# Exploring a minibinder for a Phytomonas UBC protein

The target is a UBC core domain-containing protein from unclassified Phytomonas.

Target sequence: MSSLAVKRAMRDFDVLSRVCATGEDPFLVSISQQDEDLFHWCVVINPPPESVYAGISYELLLSLSPISYPIEPPSIRLLTPIFNPIVSAEGKICEGLLASLDWKPTKKPTDVLKLIVESIFLNYKRYDVLNERAAELLYMDEKKFIEEVRLHKMNIVGGQGNTPIL

Starting binder: SLRAQLQRNVRLILRKLGEAQRDLVRQIAMYRSGAGDPAEVAEQIRLTRIDIRIYREVLAEARRRLQ

All structures and binding outcomes here are computed predictions, not measurements.

## 1. D51E

How does the D51E variant bind compared with the starting design?

Prediction: It binds about as well. On the binder's second helix, Asp51 rests against target Pro105 and Thr106 and hydrogen-bonds to the threonine, including its backbone. The longer glutamate keeps only the proline contact. Binder Leu47 also leaves Thr106, while binder Lys16 gains contact with target Ile71, which may compensate. The starting design remains the running best.

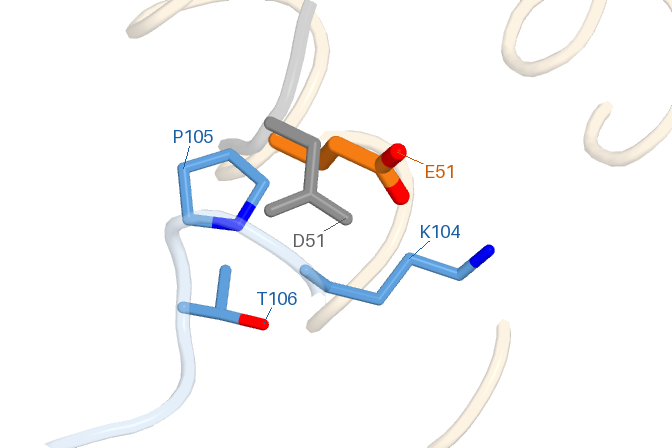
D51E beside target Lys104, Pro105 and Thr106, with the old side chain in gray, the new one in orange and target residues in blue. The close-ups each come from a single predicted structure, whose polar contacts are dashed; the text follows the consensus of the predictions, so the two can differ.

## 2. L6I+E61K

Is L6I+E61K worth synthesizing if the goal is tighter binding?

Prediction: No, it probably binds worse. Binder position 6, on the first helix, makes no lasting target contact with either side chain. Glu61, on the second, hydrogen-bonds to target Ser2 and Ser3, whereas lysine only grazes Ser3. Binder Val58 also loses target Leu4. The lost hydrogen bonds are a plausible cause, though neither substitution is tested alone.

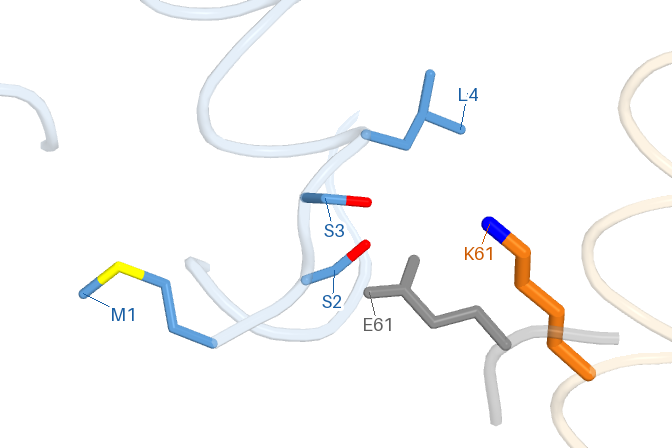
E61K with target Met1, Ser2, Ser3 and Leu4.

## 3. L12I

Does L12I bind the target more tightly than the running best?

Prediction: No, binding is essentially unchanged. Leu12, on the binder's first helix, lies against target Ile71 and Glu72. Isoleucine, which branches closer to the backbone, only brushes Ile71. Binder Lys16 settles against that same residue, perhaps offsetting the loss.

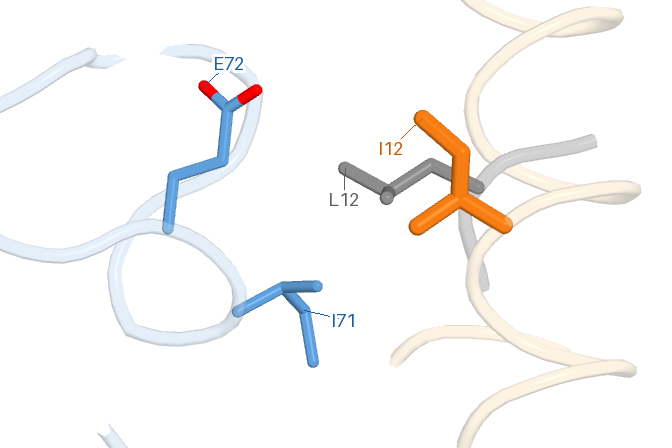
L12I beside target Ile71 and Glu72.

## 4. L12F+E61H

How does L12F+E61H compare with the running best?

Prediction: It binds more weakly. Phenylalanine at binder position 12 preserves the contacts with target Ile71 and Glu72, but histidine at 61 gives up the hydrogen bonds to the target serines and finds no stable partner. Binder Ile13 and Val58 also lose target Ile71 and Leu4, respectively. Suspicion falls on position 61, although the pairing leaves that uncertain.

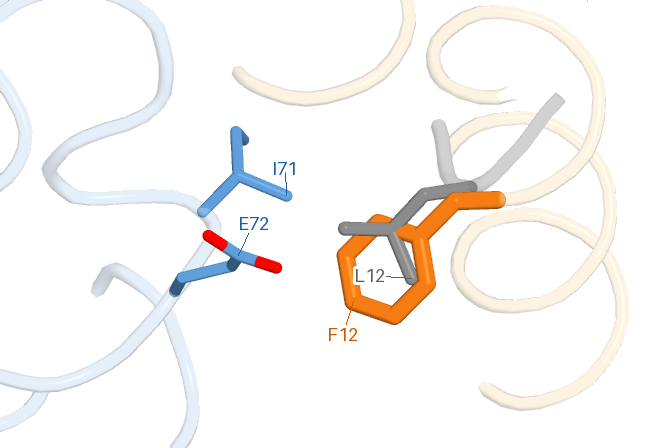
L12F beside target Ile71 and Glu72.

## 5. I13V+I54L

Would I13V+I54L be worth making for higher affinity?

Prediction: No, it probably binds less well. On the binder's first helix, Val13 still meets target Ile71. On the second, Leu54 keeps the contact with target Pro105 and also reaches target Leu4. However, binder Asp51 loses Pro105, Val58 loses Leu4, and Glu61 loses its hydrogen bond to target Ser2. Even conservative changes in shape appear able to unsettle other contacts.

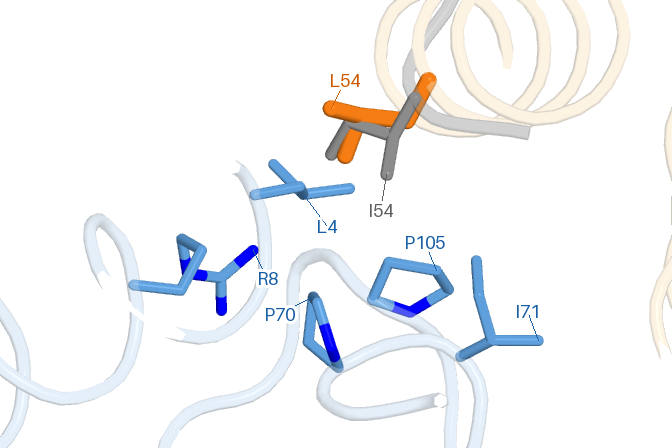
I54L among target Leu4, Arg8, Pro70, Ile71 and Pro105.

## 6. L47I

Does L47I tighten binding relative to the running best?

Prediction: No, it stays about the same. Leucine and isoleucine at this spot on the binder's second helix both sit against target Thr106, suggesting that either hydrophobic shape will do.

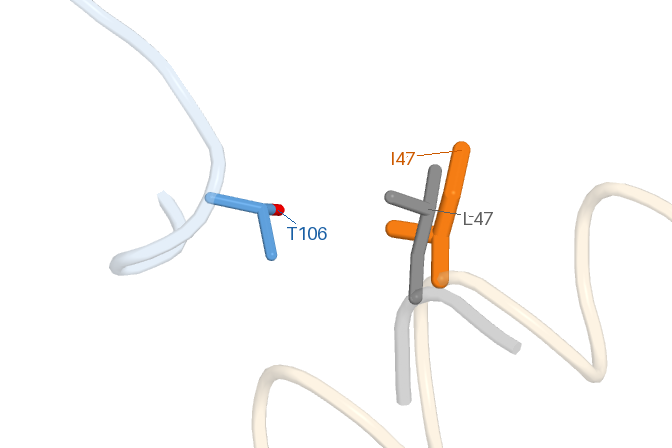
L47I next to target Thr106.

## 7. I13Q

How does the I13Q variant bind compared with the running best?

Prediction: It binds far more weakly. Binder Ile13 makes a hydrophobic contact with target Ile71. With glutamine there, the binder cannot be placed reliably, so its new contacts are unknown. A polar amide may be a poor partner for Ile71, since burying it means shedding water without a replacement hydrogen bond.

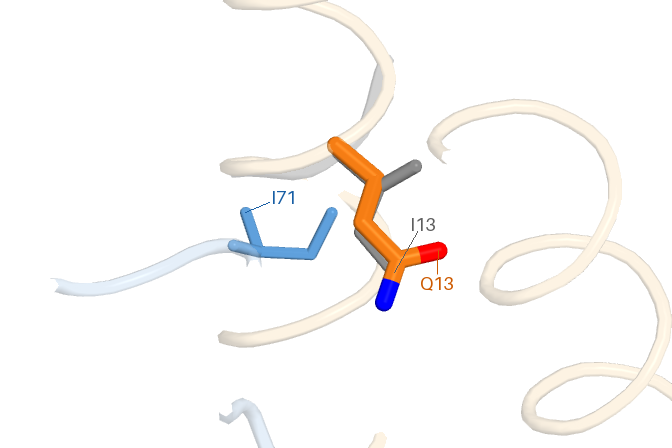
I13Q with target Ile71.

## 8. Q5L+E57Y

Is Q5L+E57Y worth synthesizing for tighter binding?

Prediction: Probably not; binding looks unchanged. Gln5, on the binder's first helix, leans on target Ile67, which leucine hardly reaches. On the second helix, tyrosine turns Glu57's glancing contact with target Leu4 into closer packing. Binder Arg8 also gains a salt bridge to target Glu72. The gains and the loss may cancel, or each may matter little.

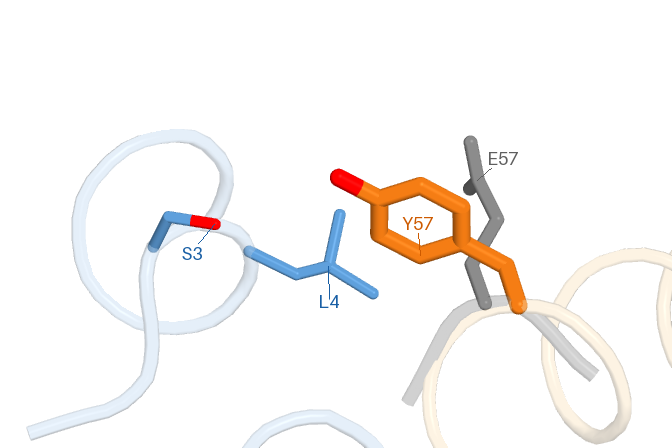
E57Y beside target Ser3 and Leu4.

## 9. I54V+E61K

Does I54V+E61K bind more tightly than the running best?

Prediction: No; binding is much weaker. The smaller valine at binder position 54 still touches target Pro105, but Lys61 again lacks the hydrogen bonds to target Ser2 and Ser3. Binder Ile13 and Val58 lose target Ile71 and Leu4, respectively. The drop exceeds that of L6I+E61K, so trimming position 54 may compound the loss of Glu61 in this design.

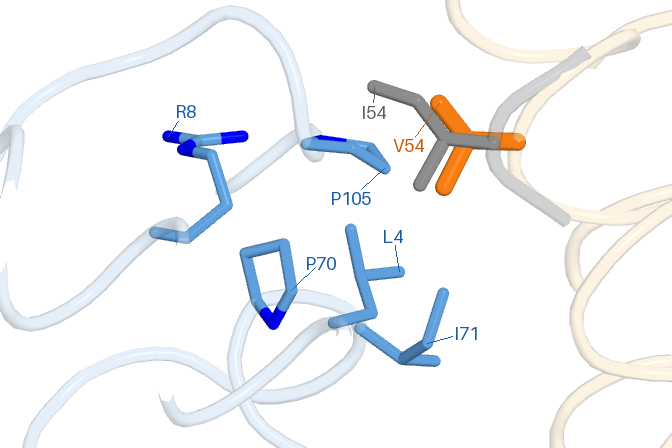
I54V among target Leu4, Arg8, Pro70, Ile71 and Pro105.

## 10. D51I+R65Q

What does D51I+R65Q do to binding compared with the running best?

Prediction: It weakens it. Isoleucine at binder position 51 contacts target Lys104, Pro105 and Thr106, but cannot form aspartate's hydrogen bonds, and binder Leu47 slips off Thr106. Near the end of the second helix, arginine and glutamine at 65 both just skim target Met1 and Ser2. D51E loses the same hydrogen bonds at no predicted cost, so the trouble may be a nonpolar group beside polar loop atoms, or the loss of Arg65's charge.

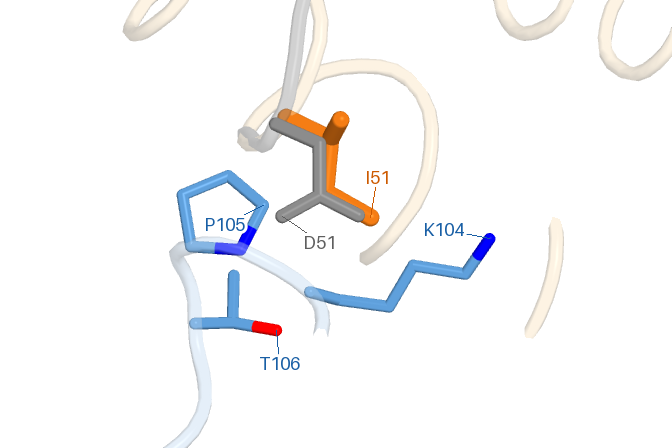
D51I beside target Lys104, Pro105 and Thr106.

## 11. E61M

Is E61M a good candidate to make for tighter binding?

Prediction: No, it probably binds worse. Here binder position 61 changes alone. Methionine has only a faint contact with target Ser3, where glutamate hydrogen-bonds to Ser2, Ser3 and the Ser3 backbone. A carboxylate suits hydroxyl and backbone NH donors, and the starting design, still the running best, appears to depend on that match.

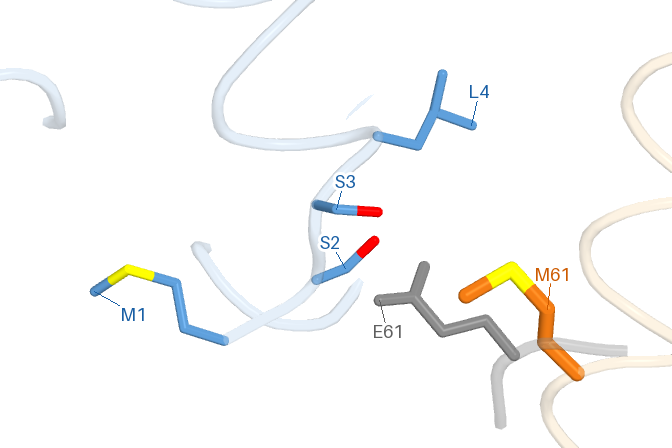
E61M with target Met1, Ser2, Ser3 and Leu4.

## 12. N9L+S33A

Does N9L+S33A bind the target more tightly than the running best?

Prediction: Yes, much more tightly. Both substitutions are on the binder's first helix. Asn9 touches only target Ile67, while leucine spans Ile67, Ser68 and Ile71. Position 33 has no consistent target contact before or after, so broader hydrophobic packing by Leu9 is the likelier explanation, though it is not isolated.

The gain comes even though binder Val58 loses target Leu4 and binder Glu61 loses its hydrogen bonds to target Ser2 and the Ser3 backbone. Both substitutions carry forward in the new running best.

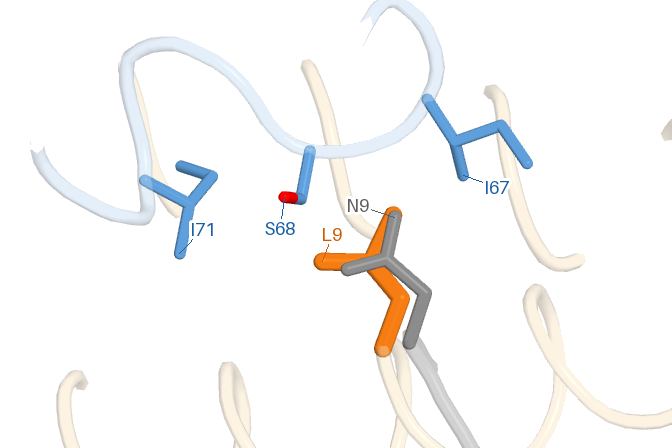
N9L beside target Ile67, Ser68 and Ile71.

## 13. K16Q

How does adding K16Q affect binding relative to the new running best?

Prediction: It makes little difference. Lys16, on the binder's first helix, lightly brushes target Ile71 and Trp103, and glutamine brushes only Ile71, as might suit a peripheral position. Binder Glu61 regains its hydrogen bond to target Ser2 without evident benefit. K16Q is not kept.

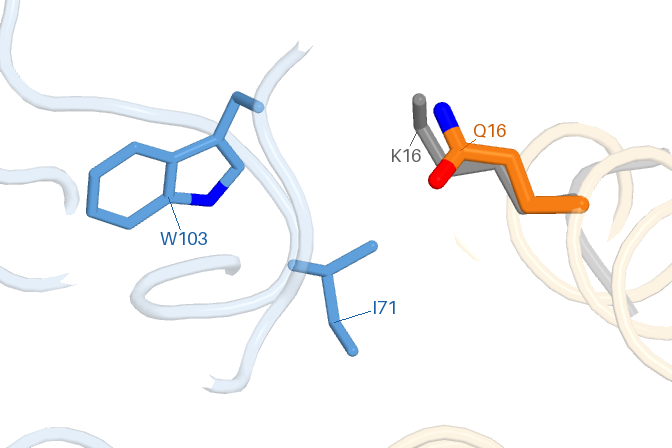
K16Q with target Ile71 and Trp103.

## 14. V58N

Is V58N worth synthesizing if the goal is tighter binding?

Prediction: Yes, likely worth it. On the binder's second helix, valine and asparagine both lie against target Ile71, and binder Glu61 now gains a contact with target Leu4. Asparagine adds a polar group at a similar size but shows no hydrogen bond to the target, so the contacts do not fully explain the improvement. V58N joins N9L+S33A in the running best.

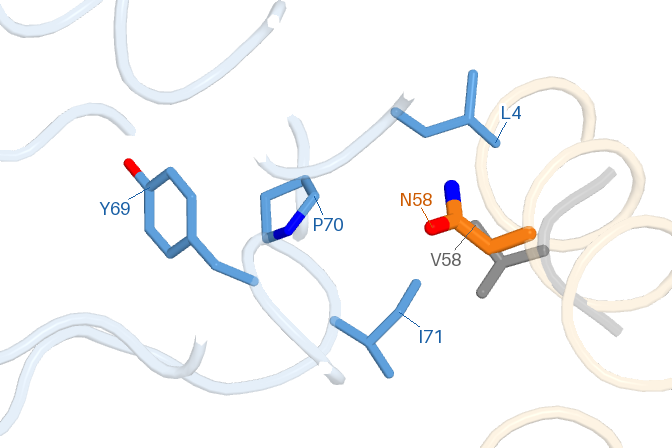
V58N among target Leu4, Tyr69, Pro70 and Ile71.

## 15. I54V+E61S

Does I54V+E61S bind more tightly than this running best?

Prediction: No, binding is essentially unchanged. Binder Val54 keeps the contact with target Pro105. In the running best, binder Glu61 again hydrogen-bonds to target Ser2 and Ser3 and touches Leu4, whereas the short serine scarcely reaches Ser2 and Leu4.

The contacts do not explain why losing glutamate is tolerated here. The improved design may rely on it less, or a small polar replacement may be gentler than lysine, histidine or methionine. Neither substitution is kept.

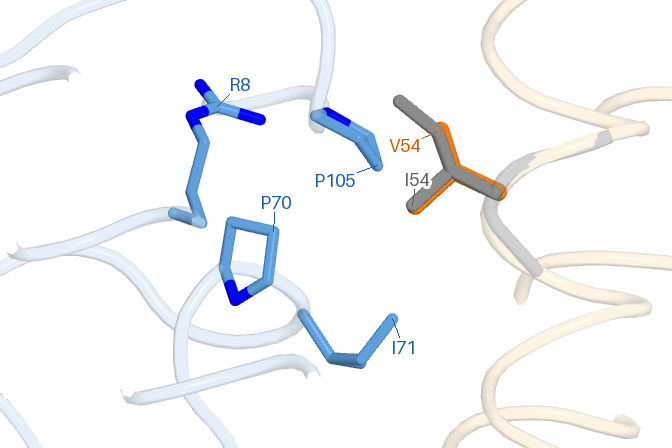
I54V among target Arg8, Pro70, Ile71 and Pro105.

## 16. L12F

How does the variant with L12F as its only new substitution compare with the running best?

Prediction: It binds about equally well. Leucine and phenylalanine at binder position 12 both contact target Ile71 and Glu72, so the ring finds no new partner. This supports E61H as the problem in L12F+E61H, although that pair sits in the starting design. The running best stands.

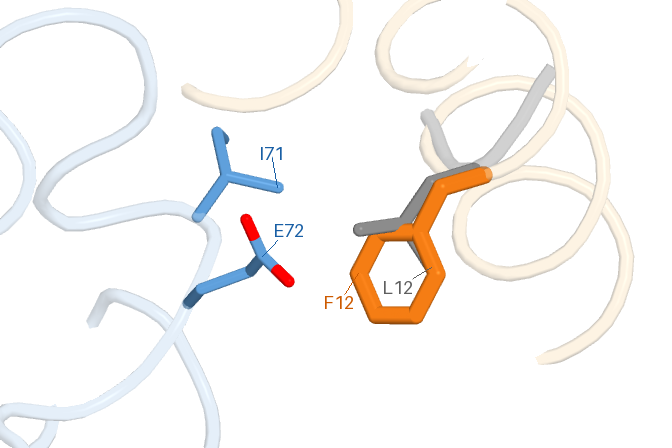
L12F next to target Ile71 and Glu72.

## The overall best

The best design is N9L+S33A+V58N. It is predicted to bind far more tightly than the starting design, and its interface is modeled with confidence.

Final sequence: SLRAQLQRLVRLILRKLGEAQRDLVRQIAMYRAGAGDPAEVAEQIRLTRIDIRIYRENLAEARRRLQ

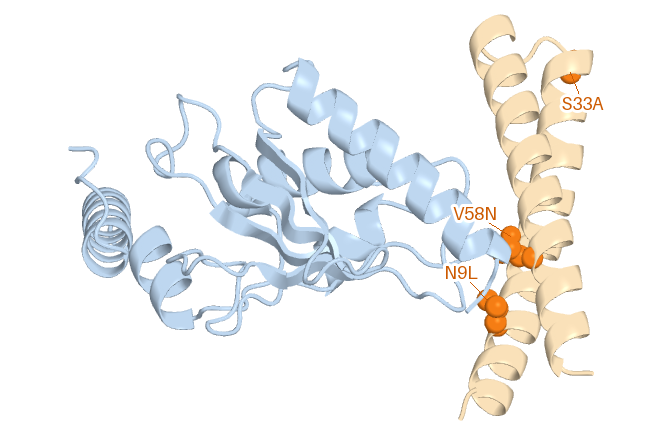
The final complex, with the target in pale blue, the binder in pale orange and the N9L+S33A+V58N side chains as orange spheres.

## What this target wants from a binder

The predictions favor hydrophobic coverage of the target loop bearing Ile67 and Ile71. On the binder's first helix, that means leucine at 9, which arrives with S33A in the largest gain, and isoleucine at 13. Position 12 accepts leucine, isoleucine or phenylalanine, while binder Leu2 and Gln5 add contacts with target Ile67.

On the second helix, binder Leu47, Ile50, Ile54 and Tyr55 cover target Pro105 and Thr106. Alongside this packing, the predictions favor polar side chains: an acidic residue at 51, asparagine over valine at 58, and glutamate at 61 facing target Ser2 and Ser3. Serine at 61 is also tolerated, paired with I54V in the improved design.

They argue most clearly against glutamine at binder position 13. In the starting design, they also disfavor methionine at 61, the pairs carrying lysine or histidine there, D51I+R65Q and I13V+I54L. Added hydrophobicity appears most useful facing the target's isoleucines, and is best avoided where it replaces hydrogen bonds to the target's serines or threonine.